Tuning a minibinder against a bacterial Aha1-like protein

The starting design is a 70-residue minibinder that lays its fourth strand along a loop of its target, a bacterial Activator of Hsp90 ATPase homologue 1/2-like C-terminal domain-containing protein.

Target: MTTRKPQFVYVTYIQTTPEKVWAALQDPELTRQYWGMHKNVSDWKAGSRWAHQDYETNEVRVTGQVLESEPPKKLVLSWGSPEGRPGAEPPSKVTFLLEPFMGAVRLTVLHDELVEGGETMKGISQGWPAILSSLKSLLETGQPLVMTTKRWGR

Starting design: MKIEVFKNPDLKITLEVSEEGEQYFATVKGPNGEKQMFSIQNAKREGDRLSFPFKYEGYDLDVVVDLSKQ

Binder Met37 and Ser39 make backbone hydrogen bonds with target Val60 and Asn58, while binder Gln36 and Phe38 rest against target Glu59. Nearby, target Arg49 meets binder Phe25 and forms a salt bridge with binder Glu20.

All structures and outcomes here are computed predictions, not measurements. Each variant mutates the working design, meaning the best binder so far, and is compared with it.

Q: What happens on changing glutamate 20 to isoleucine, glutamine 23 to aspartate and serine 39 to threonine?

A: The variant ranks lower. It cannot be placed reliably on the target. Isoleucine cannot keep the salt bridge to target Arg49, which may matter, but the three effects are not separable.

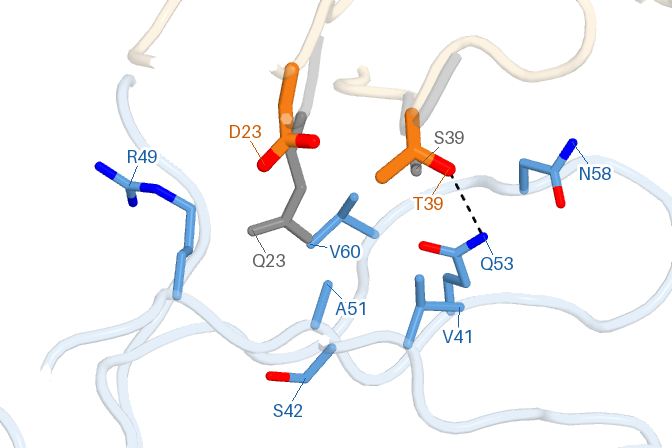
Serine 39 to threonine and glutamine 23 to aspartate near target Arg49, Gln53 and Asn58, with old side chains gray, new ones orange and target residues blue. Dashes in these pictures mark polar contacts in a single prediction; the text follows the consensus of the predictions, so the two can differ.

Q: What about glutamine 41 to glutamate, in a binder loop?

A: This is predicted to bind more tightly and becomes the working design. Glutamine only grazes target Gln53 and Asn58. Glutamate hydrogen-bonds to both and forms a salt bridge with target Lys39, so adding a charge at the same length seems to suit this polar patch.

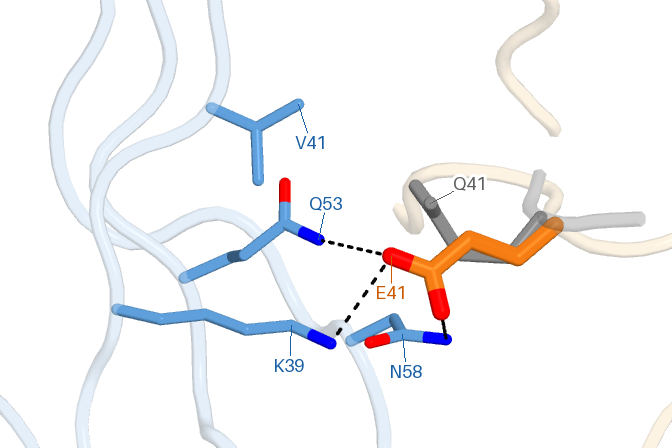
Glutamine 41 to glutamate, with target Lys39, Gln53 and Asn58.

Q: How does glutamate 20 to tryptophan fare?

A: It ranks far lower. This loop residue still lies against target Arg49, but the salt bridge is gone, and binder Glu41 loses its hydrogen bond to target Gln53. Bulk appears a poor substitute for charge.

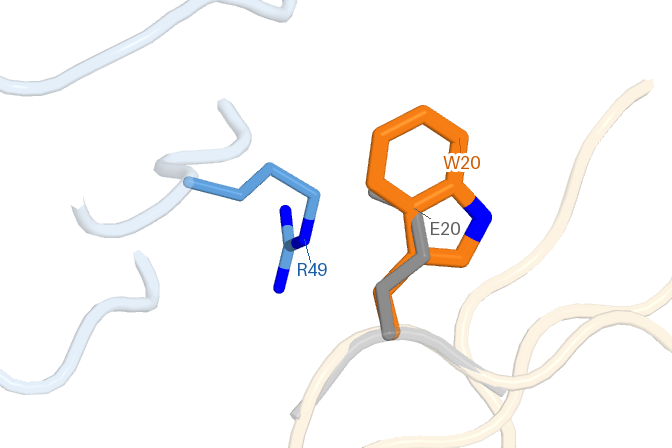
Glutamate 20 to tryptophan, beside target Arg49.

Q: And phenylalanine 38 to arginine, on the fourth strand?

A: Predicted binding is weaker. The ring covers target Asn58 and Glu59, whereas arginine keeps only Asn58 and makes no salt bridge with Glu59. A flat ring probably fits this loop better than a flexible, charged chain.

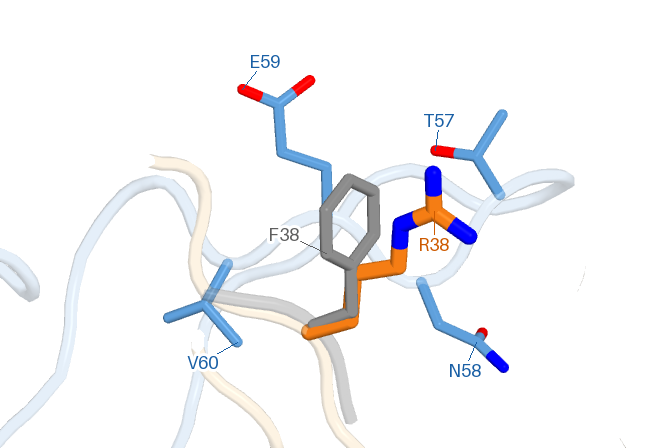
Phenylalanine 38 to arginine, with target Asn58 and Glu59.

Q: What does methionine 37 to aspartate do next door?

A: The design ranks far lower, with no dependable placement. Methionine nestles against target Val60 and Pro82, nonpolar neighbors that would likely give a short, charged side chain little in return for shedding its water.

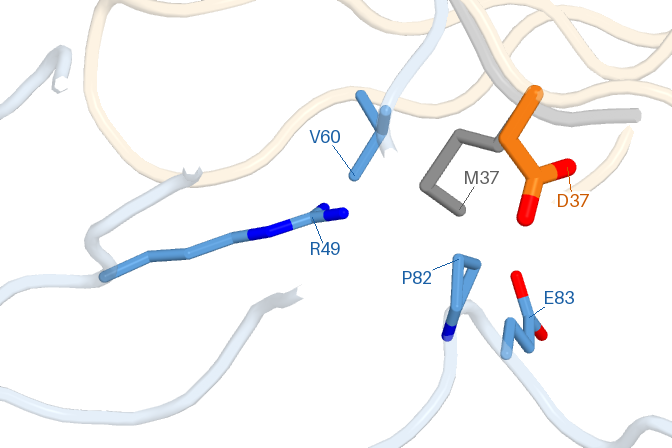
Methionine 37 to aspartate, near target Val60, Pro82 and Glu83.

Q: What comes of glutamine 23 to methionine, in a loop?

A: It ranks higher and is kept. Glutamine hardly reaches target Val41 and Arg49, while methionine settles against both. The added nonpolar contact apparently outweighs a lost hydrogen bond between binder Glu41 and target Asn58.

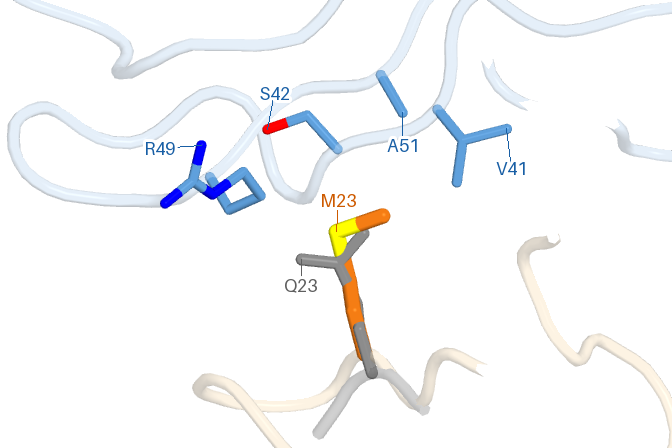
Glutamine 23 to methionine, with target Val41 and Arg49.

Q: What if glutamate 20 to threonine is paired with phenylalanine 38 to alanine?

A: The pair is predicted to bind much more weakly. The binder shifts, with position 20 leaving target Arg49 for Asp43 and Lys45, and alanine giving up the ring's contacts. Binder Met23 also comes off target Val41 and Arg49. A new salt bridge from binder Glu16 to that arginine evidently does not compensate.

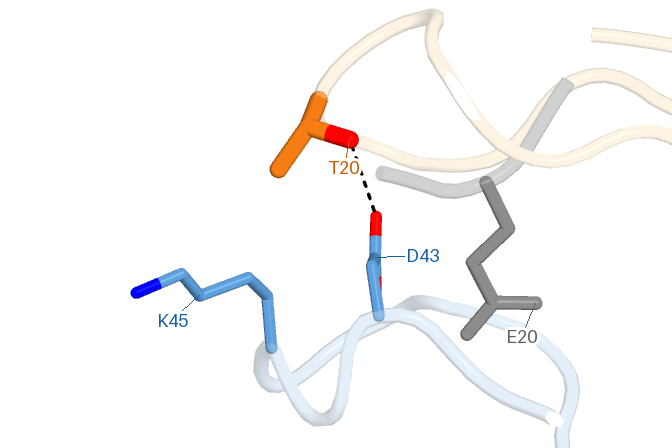
Glutamate 20 to threonine near target Asp43 and Lys45, with the old binder laid onto the new pose.

Q: How about serine 39 to leucine, on the fourth strand?

A: The ranking is about the same, so serine stays. Leucine keeps the backbone bond to target Asn58 and trades a hydrogen bond to target Gln53 for packing against Gln53 and Val41. The exchange looks roughly even.

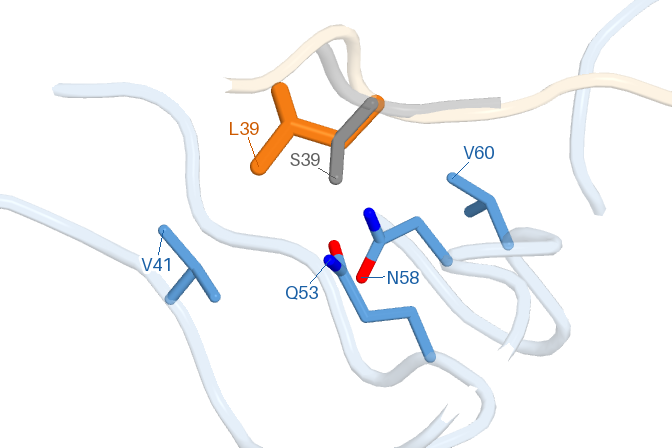
Serine 39 to leucine, with target Val41, Gln53 and Asn58.

Q: What follows from threonine 27 to isoleucine, on the third strand?

A: Predicted binding is essentially unchanged, and the mutation is set aside. Isoleucine reaches target Glu83, but binder Met37 loses its contact there, perhaps cancelling any gain.

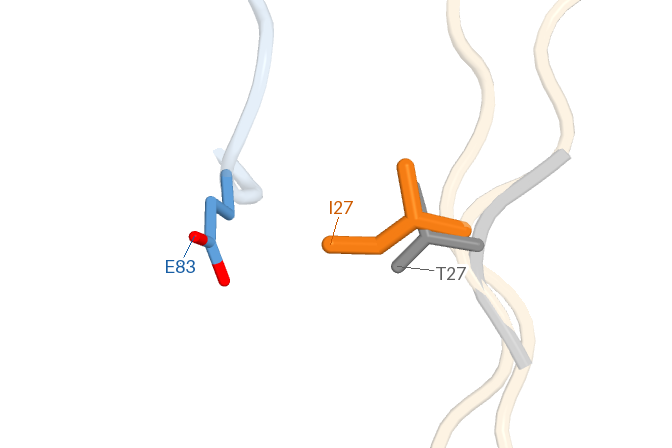
Threonine 27 to isoleucine, beside target Glu83.

Q: What about methionine 37 to tyrosine with glutamate 41 to glutamine?

A: Together they rank lower. Tyrosine retains the backbone bond to target Val60 but stops packing against it. Glutamine gives up the links to target Lys39 and Gln53, reversing an earlier gain, so tyrosine's own effect is unclear.

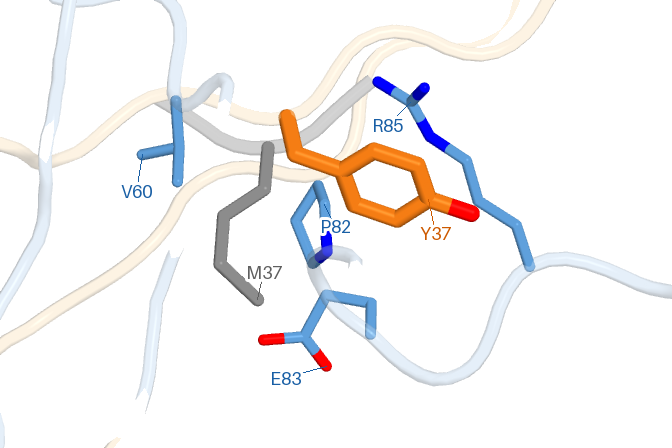
Methionine 37 to tyrosine, with target Val60, Pro82 and Glu83.

Q: How does a charge reversal in a loop, glutamate 22 to lysine, turn out?

A: It ranks about level and is not adopted. It removes a negative charge close to target Asp43, but lysine only brushes that residue, and binder Met37 loses contact with target Glu83.

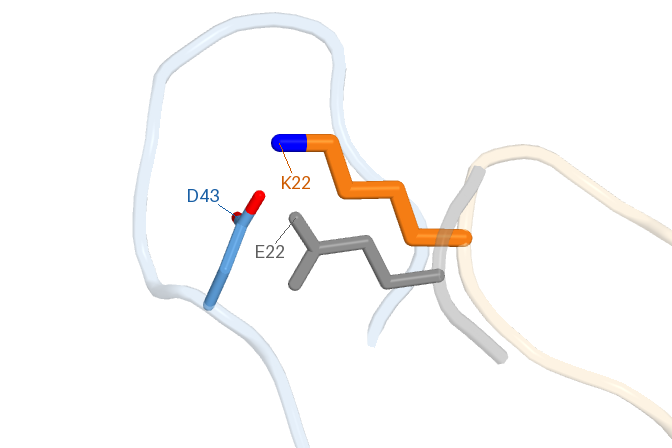
Glutamate 22 to lysine, beside target Asp43.

Q: And glutamate 20 to aspartate with serine 39 to alanine?

A: This variant ranks higher, and both mutations carry forward. The shorter acid hydrogen-bonds to the backbone of target Arg49, whose side chain now pairs with binder Glu16 and touches binder Ser18. Binder Phe25 also gains target Ala51. Alanine loses serine's bond to target Gln53 but keeps the backbone pairing. The rearrangement around the arginine plausibly helps, though neither mutation is tested alone.

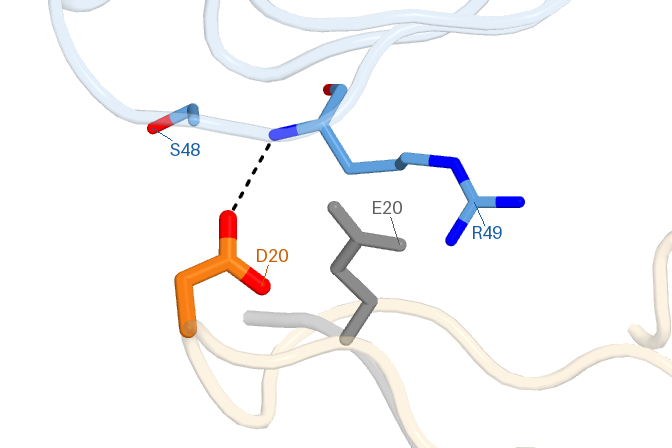
Glutamate 20 to aspartate near target Ser48 and Arg49, with the old binder laid onto the new pose.

Q: What does aspartate 20 to alanine do?

A: It is predicted to bind more weakly. Alanine touches target Arg49 but has no side-chain group to bond with its backbone, and binder Glu16 and Ser18 lose their hold on it too. This suggests that aspartate organizes the surrounding contacts.

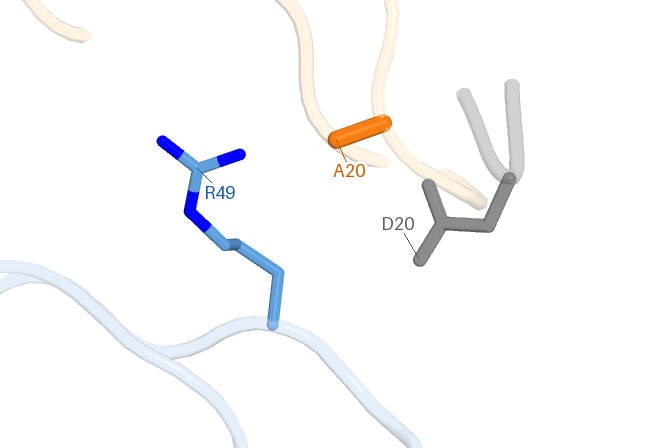
Aspartate 20 to alanine near target Arg49, with the old binder laid onto the new pose.

Q: How do methionine 37 to isoleucine and glutamate 41 to aspartate fare together?

A: They rank far lower. Isoleucine keeps methionine's contacts, and aspartate still pairs with target Lys39, though its hydrogen bond moves from target Gln53 to Asn58. Some outlying contacts go, including the salt bridge from binder Lys2 to target Glu83, but the contacts do not readily explain so large a drop.

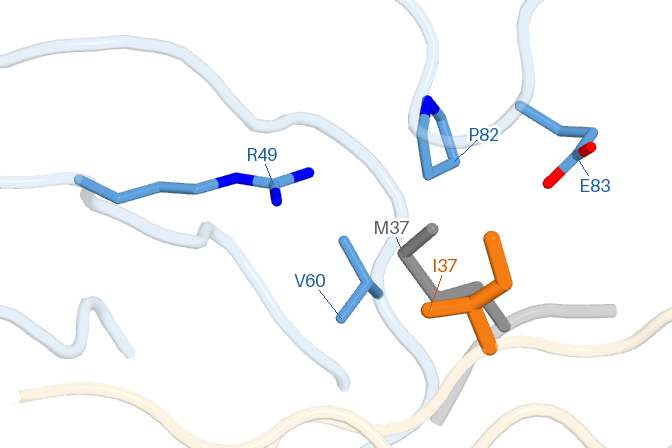
Methionine 37 to isoleucine, with target Val60, Pro82 and Glu83.

Q: What about methionine 23 to glutamine plus glutamine 36 to alanine?

A: Predicted binding is much weaker. Position 23 loses its snug fit against target Val41 and Arg49, and alanine on the fourth strand forfeits the hydrogen bond and packing with target Glu59. Both losses may contribute.

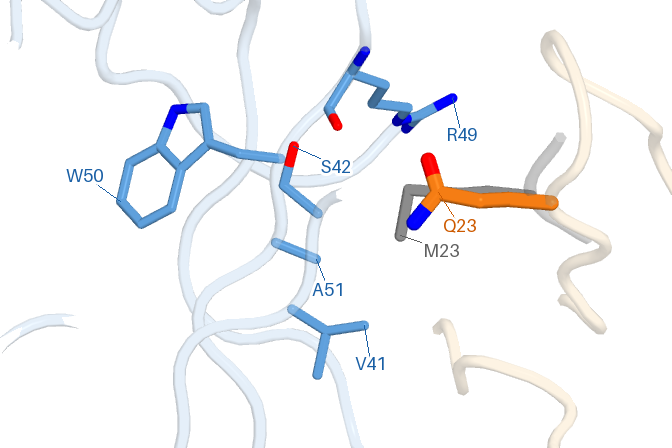
Methionine 23 to glutamine, with target Val41 and Arg49.

Q: What happens with glutamate 16 to asparagine, on the second strand, and glutamate 41 to arginine?

A: The variant ranks far lower, and its position on the target is uncertain. It removes the acids that pair with target Arg49 and Lys39, and the new arginine may also repel that lysine.

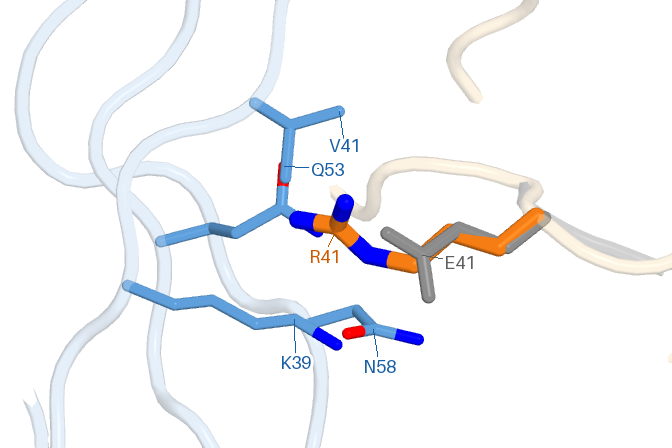
Glutamate 41 to arginine near target Lys39, Gln53 and Asn58, with the variant laid onto the earlier design's pose.

Q: What comes of combining glutamate 22 to lysine, threonine 27 to isoleucine and valine 64 to aspartate?

A: The combination ranks higher, and all three are kept. Lysine now forms a salt bridge with target Asp43, despite lying near target Lys45. Isoleucine just skims target Glu83, and position 64, on the seventh strand, has no stable target contact before or after. The salt bridge may help, but the first two mutations were each neutral in an earlier design and the third is never tested alone, so the cause remains open.

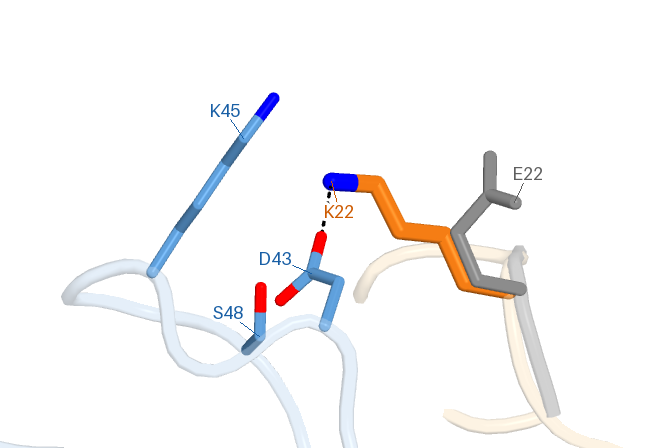
Glutamate 22 to lysine, with target Asp43 and Lys45.

That variant is the best overall, ranking far above the start with a confidently predicted interface. Its new residues are Asp20, Lys22, Met23, Ile27, Ala39, Glu41 and Asp64.

Final design: MKIEVFKNPDLKITLEVSEDGKMYFAIVKGPNGEKQMFAIENAKREGDRLSFPFKYEGYDLDVDVDLSKQ

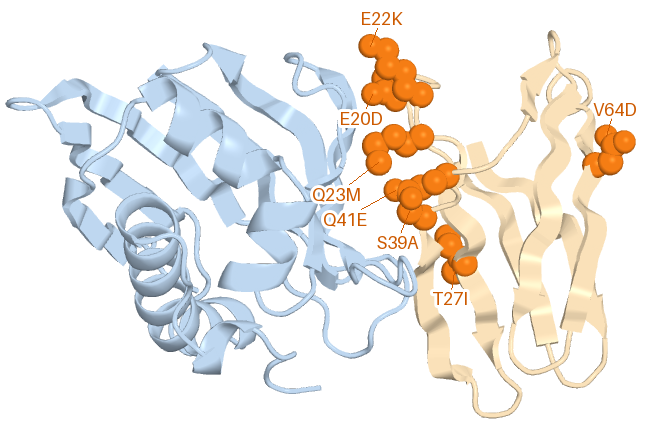
The whole final complex, with the target pale blue, the binder pale orange and side chains that differ from the start as orange spheres.

For this target, the predictions favor a binder strand whose backbone pairs with target Asn58 and Val60. Along that strand, they favor methionine at 37 against target Val60 and Pro82, with glutamine at 36 and phenylalanine at 38 over target Glu59. Binder position 39 is more forgiving, accommodating serine, leucine or alanine.

Around the strand, they favor glutamate at 41 for target Lys39 and a flexible nonpolar side chain at 23 for target Val41 and Arg49. That arginine is best surrounded, with binder Phe25 against it, an acid at 16 for its charge and aspartate at 20 for its backbone. Lysine at 22 facing target Asp43 is a less certain benefit. The changes to avoid, by these predictions, are removing the acid at 20 or 41, putting aspartate at 37 and replacing the ring at 38 with arginine. Even conservative swaps at 37 and 41 are costly when made together.